Scientist: The target is the pyridoxamine 5'-phosphate oxidase Alr4036 family FMN-binding domain-containing protein from Phaeodactylibacter.

Target sequence: MERFDNPDKFLHDAWHLLIKAAIKRKGDYQKPSVATIDTDGFARQRVIVLREVDLQNRQLTFFTDARSPKVGDLRNHPYLSCLFWDERKKVQIRMNGKTILEQGSESCRQYWDRLPVQGRSSYAALSAPGTPQKTDNVPLPDHWHDEMDLQETAYAFEHFMVIRSQVYRADLLHLHHEGHQRAKFSYQDGAWAGSWVAP

Starting nanobody, numbered sequentially along the chain: EVQLVESGGGLVQPGGSLTLSCAASGFTVSGYVMAWYRQAPGKKRELVAFITSHGDIDYMDSVKGRFTISRDNAKNSVYLQMNSLRAEDTAVYYCAADLTLDKPWSWGQGTLVTVSS

Computed backbone of the complex, before any changes:
Amino acid sequence: MERFDNPDKFLHDAWHLLIKAAIKRKGDYQKPSVATIDTDGFARQRVIVLREVDLQNRQLTFFTDARSPKVGDLRNHPYLSCLFWDERKKVQIRMNGKTILEQGSESCRQYWDRLPVQGRSSYAALSAPGTPQKTDNVPLPDHWHDEMDLQETAYAFEHFMVIRSQVYRADLLHLHHEGHQRAKFSYQDGAWAGSWVAP
Amino acid sequence: EVQLVESGGGLVQPGGSLTLSCAASGFTVSGYVMAWYRQAPGKKRELVAFITSHGDIDYMDSVKGRFTISRDNAKNSVYLQMNSLRAEDTAVYYCAADLTLDKPWSWGQGTLVTVSS
């Protein structure tokens, strides 16, 4: 990937790379590592699927099970740190945002209606993510199968949650053989402000 | 019933212009990602341009500055304005919609664009 001419171009291109990843639903940027802070003040991280990008509103959208420990973390400390890395492009994108958790809303219903049965199974388990169990199986109801009627999955909607991250800070790194580039940005007073920084 | 119907393809000389139209039915175009893809003979289908439900737009590098995607919500239609056409733009152009998450896109029948002297 060619070196960027200026920080603003770098930020513009970084946002568009994320939009493309969410649309194509493949590639390294689709599955960022995201961090939350637990009640003891320690970072917790996991890979999560980037579902949607709204550049005009600076929002990243993810889905989760409302029973997941990360939801408790976000209720107590509503900030998400996202790290995106593409091995081929050698571009790291970090985006920090304040989160909004949505459950049971019309917007949640619209996303849920677009999920196939396989996509709904993540929310259908009889126990919360992280619950101790004696086996390695997924604790789905006995009747669950990939060809079941979508109406029969409706109970799982109560566990479906949308995480929206309103991004206020970005840190962009491009590893390049002719010289690395790093730029940092903050969103203030309705605009991005940023500059080159040391890599 | 979901339908995507492309129109506006044809034969045009290099440097010429064409407007492709995609009329959608069975869903509202403003609620989904809408895209134009193209496939030249013997080539893989490639993403040309998209417009998201939030109004974010992008293009493949080779068409930036020459092509413009737009959406008319009142007509439930998506357009591709193609200017400064080149021989390498010759392809069948498809309108596509991302209706079901984690499933293949919905496609139109395609419209042929031929750029030739």
């Amino acid at each position: 990937m060619e070196r960027f001419d200026n920080p603003d171009k770098f930020l513009h291109d970084a946002w568009h790379l994320l939009i493309k990843a969410a649309i194509k639903r493949k590639g390294d940027y689709q599955k960022p590592s995201v961090a939350t802070i637990d009640t003891d003040g320690f970072a917790r991280q996991r890979v999560i699927v980037l579902r949607e990008v709204d550049l005009q509103n600076r929002q990243l959208t993810f889905f989760t099970d409302a029973r997941s420990p990360k939801v408790g973390d976000l209720r107590n400390h509503p900030y998400l740190s996202c790290l995106f890395w593409d091995e081929r492009k050698k571009v790291q994108i970090r985006m920090n945002g304040k989160t909004i958790l949505e459950q049971g809303s019309e917007s949640c219903r619209q996303y849920w209606d677009r999920l196939p049965v396989q996509g709904r199974s993540s929310y259908a388990a009889l126990s919360a993510p992280g619950t101790p169990q004696k086996t390695d199986n997924v604790p789905l109801p006995d009747h669950w199968h990939d060809e079941m009627d979508l109406q029969e999955t409706a109970y799982a909607f109560e566990h479906f949650m949308v995480i929206r991250s309103q991004v206020y800070r970005a840190d962009l790194l491009h590893l390049h053989h002719e010289g690395h580039q790093r730029a940092k940005f903050s969103y203030q007073d309705g605009a991005w402000a940023g500059s080159w920084v040391a890599p | 019933e979901v339908q995507l119907v492309e129109s506006g393809g044809g034969l045009v000389q290099p440097g010429g212009s064409l407007t492709l139209s995609c009329a959608a039915s069975g869903f509202t175009v403003s609620g989904y990602v809408m895209a134009w893809y193209r496939q030249a003979p013997g080539k893989k289908r490639e993403l040309v341009a998209f417009i998201t439900s939030h109004g974010d737009i992008d293009y493949m590098d080779s068409v930036k500055g020459r092509f413009t995607i737009s959406r008319d919500n009142a007509k439930n239609s998506v357009y591709l304005q193609m200017n400064s056409l080149r021989a390498e733009d010759t392809a069948v152009y498809y309108c596509a919609a991302d209706l079901t998450l984690d499933k293949p896109w919905s496609w139109g029948q395609g419209t042929l664009v031929t750029v030739s002297s």

All structures and effects on binding here are computed, and none has been tested experimentally.

Is the variant with binder threonine 100 to glutamine and lysine 103 to isoleucine worth pursuing?

Colleague: Not for binding, which is predicted to be about unchanged, so the parent stays. In CDR3, Gln100 trades threonine's contact with target Pro116 for a backbone hydrogen bond to target Arg25. Ile103 contacts both residues just as lysine does.

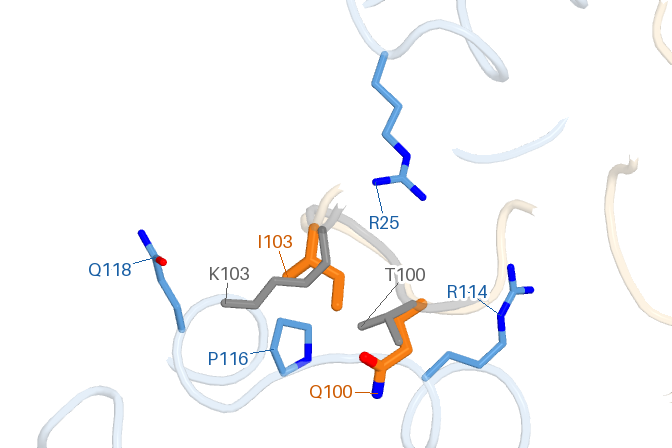
Threonine 100 to glutamine and lysine 103 to isoleucine, with old side chains gray, new ones orange, and target residues including Arg25 and Pro116 blue. Only one of the repeated predictions is pictured each time, with dashes for its possible hydrogen bonds; the text follows the consensus of the predictions, so the two can differ.

Scientist: Does the binder do better or worse with aspartate 56 to tyrosine and leucine 101 to isoleucine?

Colleague: Far worse; predicted binding drops sharply. In CDR2, Asp56 lies against target Ile19 and Leu55 and hydrogen-bonds to the latter's backbone. Tyr56 leaves Leu55 and bonds to target His16, which binder Asp58 loses. Ile101 keeps leucine's contacts, so I suspect the CDR2 disruption, though the replacements aren't separated.

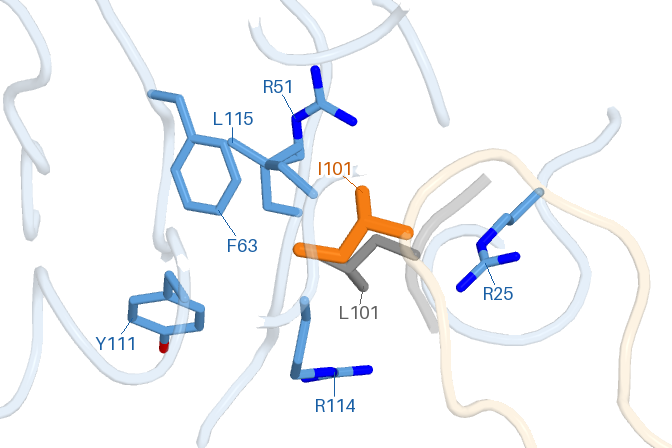
Leucine 101 to isoleucine, with target Phe63, Arg114 and Leu115.

Scientist: Do aspartate 98 to isoleucine and threonine 100 to glutamine make the nanobody bind better?

Colleague: Yes, modelled binding goes up, and this becomes the parent. Position 98 in CDR3 gives up a salt bridge to target Arg25 to rest against target Ile23 and Arg25, keeping its backbone hydrogen bond to target Arg114. Gln100 leaves target Pro116 and only grazes the two arginines. The added nonpolar contact may repay the lost charge pair.

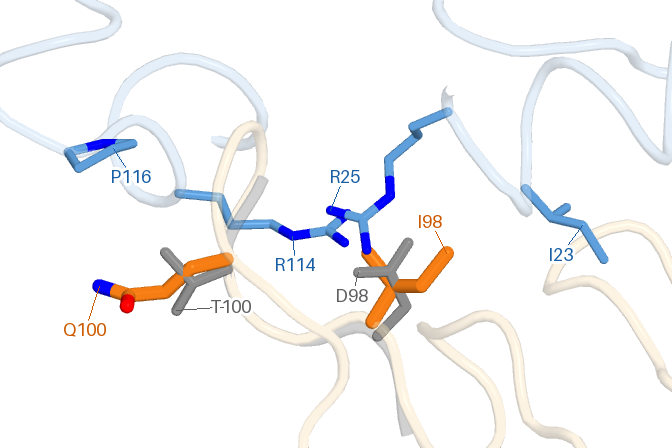
Aspartate 98 to isoleucine and threonine 100 to glutamine, with target Ile23, Arg25, Arg114 and Pro116.

Scientist: Do binder histidine 54 to phenylalanine and leucine 101 to aspartate bring stronger binding than the parent's?

Colleague: No, predicted binding weakens greatly. In the parent, CDR2's His54 hydrogen-bonds to target Glu52 and Asp54, while Leu101 nestles against target Phe63, Arg114 and Leu115. The variant can't be placed reliably, so its contacts are unknown. Burying a carboxylate among those largely nonpolar neighbours is a plausible cost.

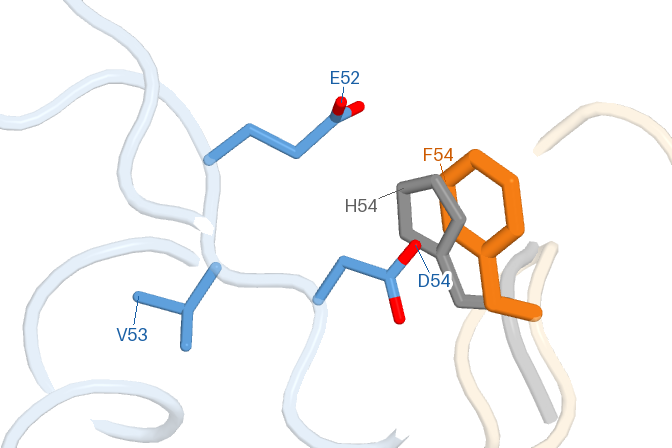
Histidine 54 to phenylalanine, overlaid on the parent's pose, with target Glu52, Val53 and Asp54.

Scientist: Are isoleucine 57 to serine and aspartate 58 to tryptophan, both in CDR2, deleterious to binding?

Colleague: Yes, severely so in the prediction. Asp58 hydrogen-bonds to target His16 and forms a salt bridge with target Lys20, whereas tryptophan merely leans on that lysine. Position 57 hardly reaches the target either way, so the lost polar pairings are the likelier cause, although serine could also unsettle the loop.

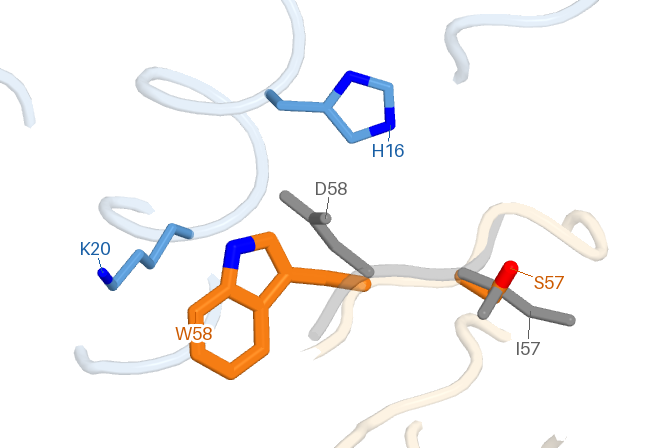
Isoleucine 57 to serine and aspartate 58 to tryptophan, with target His16 and Lys20.

Scientist: Is it a worse binder after threonine 52 to aspartate and aspartate 56 to phenylalanine in the same loop?

Colleague: Yes, it is predicted to bind far worse. The parent's Thr52 only skims target Ile19 and Ile23, an unpromising place for a charge, and phenylalanine cannot supply Asp56's hydrogen bond to the target backbone. Both explanations are inferences, since no dependable bound structure emerges.

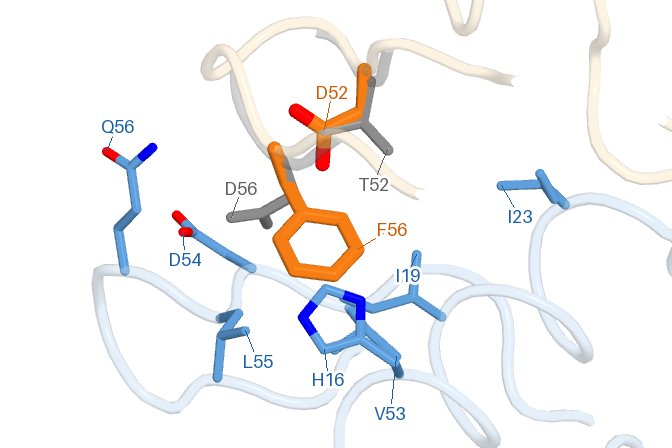
Threonine 52 to aspartate and aspartate 56 to phenylalanine, overlaid on the parent's pose, with target Ile19, Ile23 and Leu55.

Scientist: Is the variant with binder serine 53 to arginine and tryptophan 105 to aspartate worth pursuing?

Colleague: Yes, it is expected to bind better, and both replacements carry forward. The old residues scarcely meet the target. Arg53, in CDR2, now forms a salt bridge with target Glu52 and a hydrogen bond to target Tyr111, despite lying near target Arg164. Asp105, in CDR3, pairs with target Arg25. Each finds an opposite charge, so either or both may help.

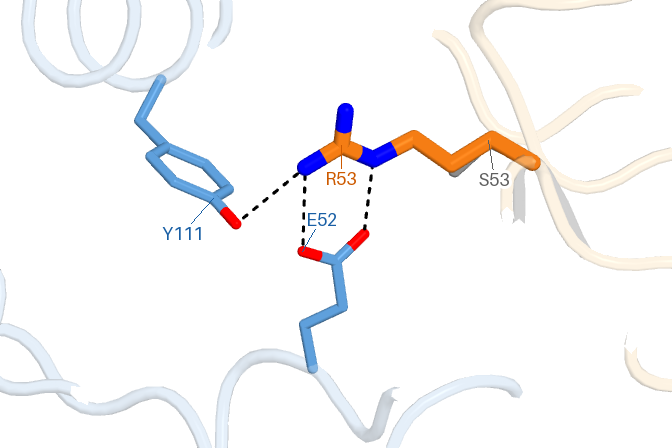
Serine 53 to arginine, with target Glu52 and Tyr111.

Scientist: I'm considering binder aspartate 58 to asparagine with glutamine 100 to tryptophan. Better or worse than the new parent?

Colleague: Worse; computed binding drops a long way. Asn58 keeps the hydrogen bond to target His16 but loses the salt bridge to target Lys20. Trp100 gives up a backbone bond to target Arg25 and lies against target Tyr111 and Arg114. Binder residues 98, 99 and 101 all lose their backbone bonds to Arg114, though binder Gly31 gains one. The bulky ring may be dislodging CDR3.

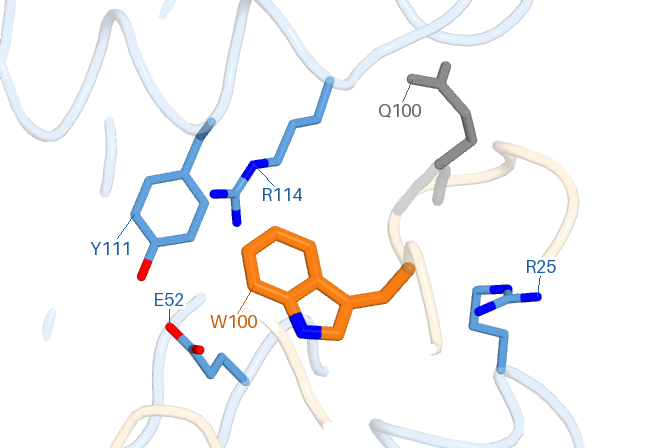
Glutamine 100 to tryptophan, with the parent overlaid on the variant's pose, beside target Arg25, Tyr111 and Arg114.

Scientist: Do phenylalanine 50 to glutamate and leucine 101 to tyrosine make the nanobody bind better?

Colleague: No, it is modelled to bind much worse. Phe50, in CDR2, covers target Ile19, Lys20 and Ile23, while glutamate just brushes Ile23. Tyr101 keeps leucine's packing partners but loses the backbone-to-backbone bond with target Arg114, and several hydrogen bonds elsewhere disappear. Uncovering the nonpolar helix face and disturbing CDR3 could both contribute.

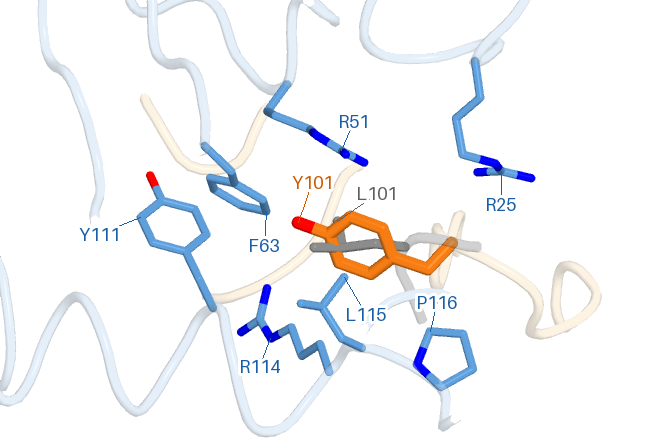
Leucine 101 to tyrosine, with target Phe63, Arg114 and Leu115.

Scientist: Do binder glycine 55 to glutamine and aspartate 58 to asparagine bring stronger binding?

Colleague: No, predicted binding weakens. Gln55 preserves glycine's backbone bond from CDR2 to target Gln56. Asn58 still hydrogen-bonds to target His16, but no longer sits snugly against it or pairs with target Lys20. That suggests a preference for aspartate, although losing glycine's flexibility may matter too.

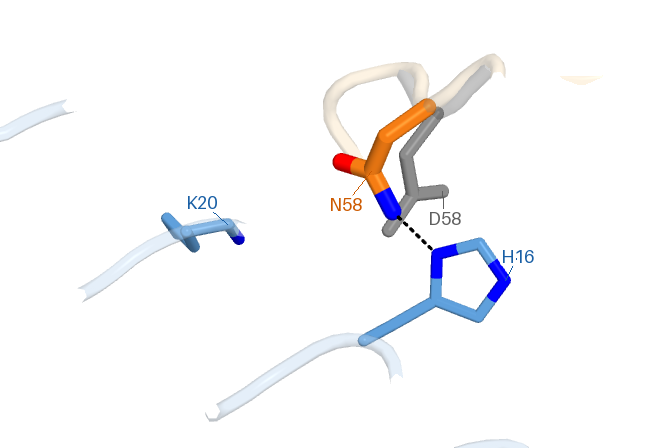
Aspartate 58 to asparagine, with target His16 and Lys20.

Scientist: Are binder valine 33 to glycine and phenylalanine 50 to tyrosine deleterious?

Colleague: Yes, they are predicted to be. Gly33 removes CDR1's contact with target Ile23. Tyr50 keeps the ring's contacts and hydrogen-bonds to target His16, while binder Asp58 loses its own bond there. The hydroxyl therefore seems to replace an interaction rather than add one.

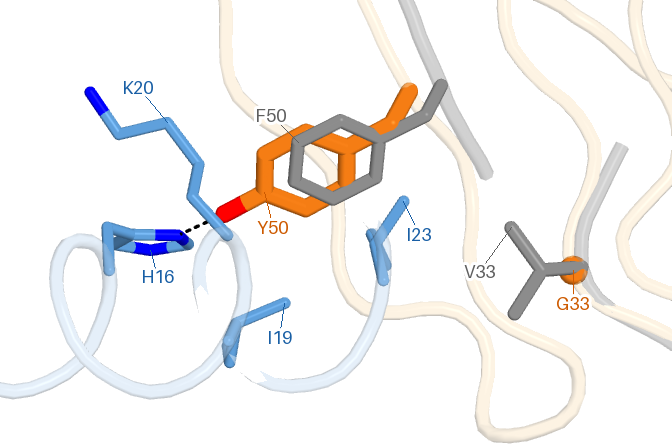
Valine 33 to glycine and phenylalanine 50 to tyrosine, with target His16, Ile19, Lys20 and Ile23.

Scientist: Is it a worse binder after valine 33 to tryptophan and isoleucine 98 to aspartate?

Colleague: Yes, far worse by prediction. Trp33 touches target Ile23 as valine does. Asp98 leaves Ile23 for salt bridges with target Arg25 and Arg114, but binder Asp105 and Leu101 lose their links to Arg25. The two acids may compete for it, or tryptophan may crowd the interface.

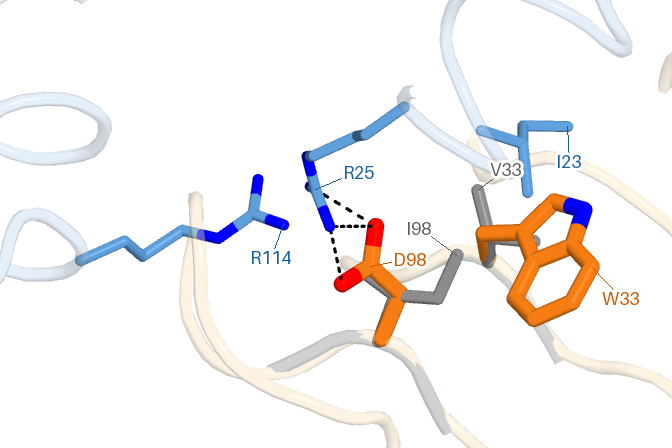
Valine 33 to tryptophan and isoleucine 98 to aspartate, with target Ile23, Arg25 and Arg114.

Scientist: Is binder aspartate 56 to tyrosine with aspartate 102 to glycine worth pursuing?

Colleague: No, expected binding is much poorer. Tyr56 again abandons target Leu55 for target His16, and binder Asp58 again loses its bond to that histidine. In CDR3, Gly102 forfeits a salt bridge to target Arg51 and contact with target Pro116. Both loops plausibly pay a price.

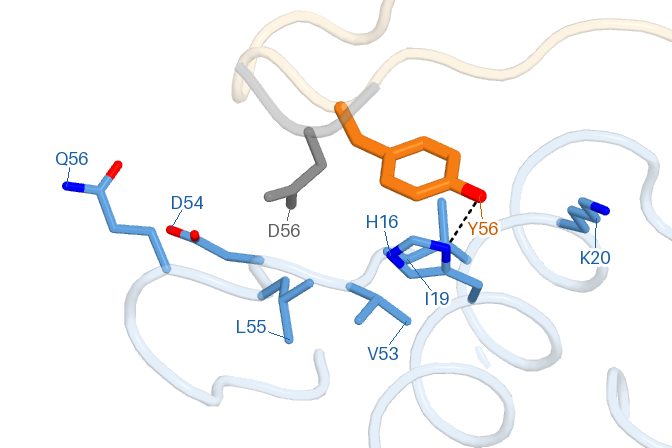
Aspartate 56 to tyrosine, with target His16, Ile19 and Leu55.

Scientist: Does the nanobody bind better or worse with isoleucine 98 to glutamate and lysine 103 to glutamine?

Colleague: Neither; the prediction is about the same, and the parent stays. Glu98 exchanges isoleucine's packing for salt bridges to target Arg25 and Arg114. Gln103 still meets target Pro116, but binder residues 100, 101 and 103 lose backbone bonds to Arg25, so gains and losses may cancel. Unlike in the variant restoring Asp98, binder Asp105 keeps its salt bridge.

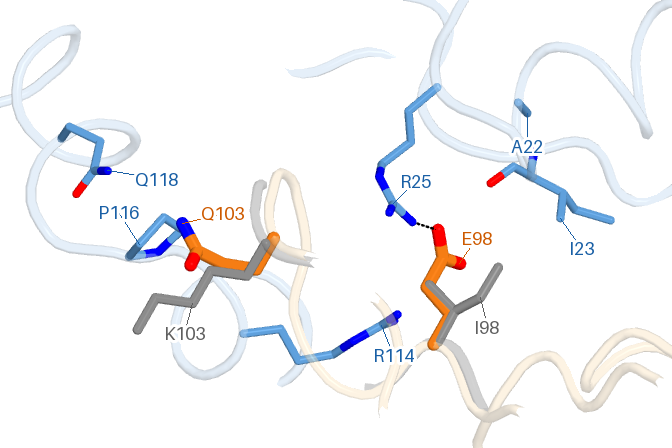
Isoleucine 98 to glutamate and lysine 103 to glutamine, with target Ile23, Arg25, Arg114 and Pro116.

Scientist: Do histidine 54 to phenylalanine and leucine 101 to phenylalanine make the nanobody bind better?

Colleague: Yes, computed binding goes up, and both are kept. Phe54 loses histidine's hydrogen bonds to target Glu52 and Asp54 but lies along both and the intervening Val53. Phe101 loses a backbone bond to target Arg25, retains leucine's other contacts, and adds target Arg51 and Tyr111. Broader packing may explain the gain. Since Phe54 is accommodated here, its earlier poor result probably reflects the accompanying Asp101.

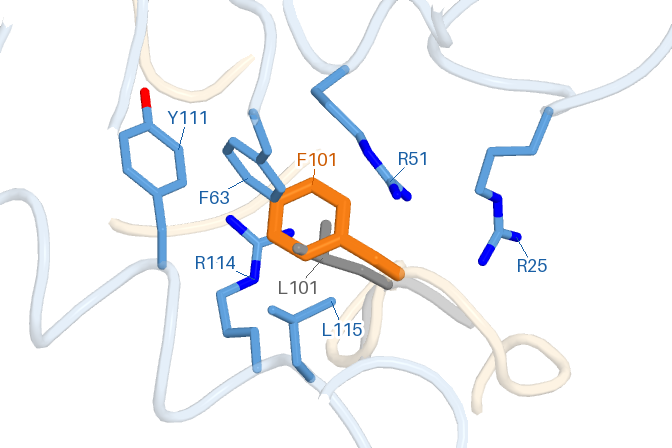
Leucine 101 to phenylalanine, with target Arg51, Phe63, Tyr111, Arg114 and Leu115.

Scientist: Which design is best overall?

Colleague: That variant, which carries Arg53, Phe54, Ile98, Gln100, Phe101 and Asp105. It is predicted to bind far better than the start, with a confidently modelled interface.

Its sequence: EVQLVESGGGLVQPGGSLTLSCAASGFTVSGYVMAWYRQAPGKKRELVAFITRFGDIDYMDSVKGRFTISRDNAKNSVYLQMNSLRAEDTAVYYCAAILQFDKPDSWGQGTLVTVSS

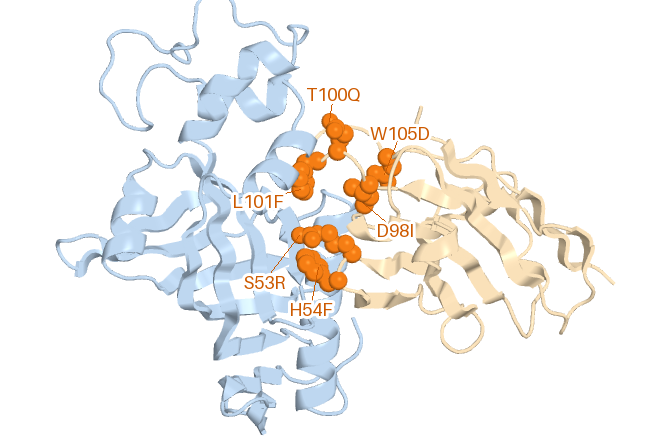
The whole final complex, with the target pale blue, the binder pale orange, and side chains that differ from the start as orange spheres.

Scientist: What does this target want from a binder?

Colleague: Replacements come in pairs here, so individual preferences are inferred. The predictions favor nonpolar cover over target Ile19 and Ile23, supplied by binder Val33, Phe50 and Ile98, though glutamate at 98 also appears workable. They favor phenylalanine at binder 54 along the target strand, and at 101 against target Phe63 and Leu115, with CDR3's backbone bonded to target Arg114.

Around those patches, they favor complementary charges: binder Arg53, Asp102 and Asp105 facing target Glu52, Arg51 and Arg25, respectively. Binder Asp56 suits the backbone of target Leu55, and Asp58 suits target His16, although its salt bridge to target Lys20 is absent from the final model.

They disfavor variants with aromatics at binder 56 or 58, asparagine at 58, acids at 50, 52 or 101, glycine at 33 or 102, or tryptophan at 33 or 100. Above all, they suggest avoiding a new contact that takes a neighbouring residue's partner or pulls CDR3's backbone away from the target.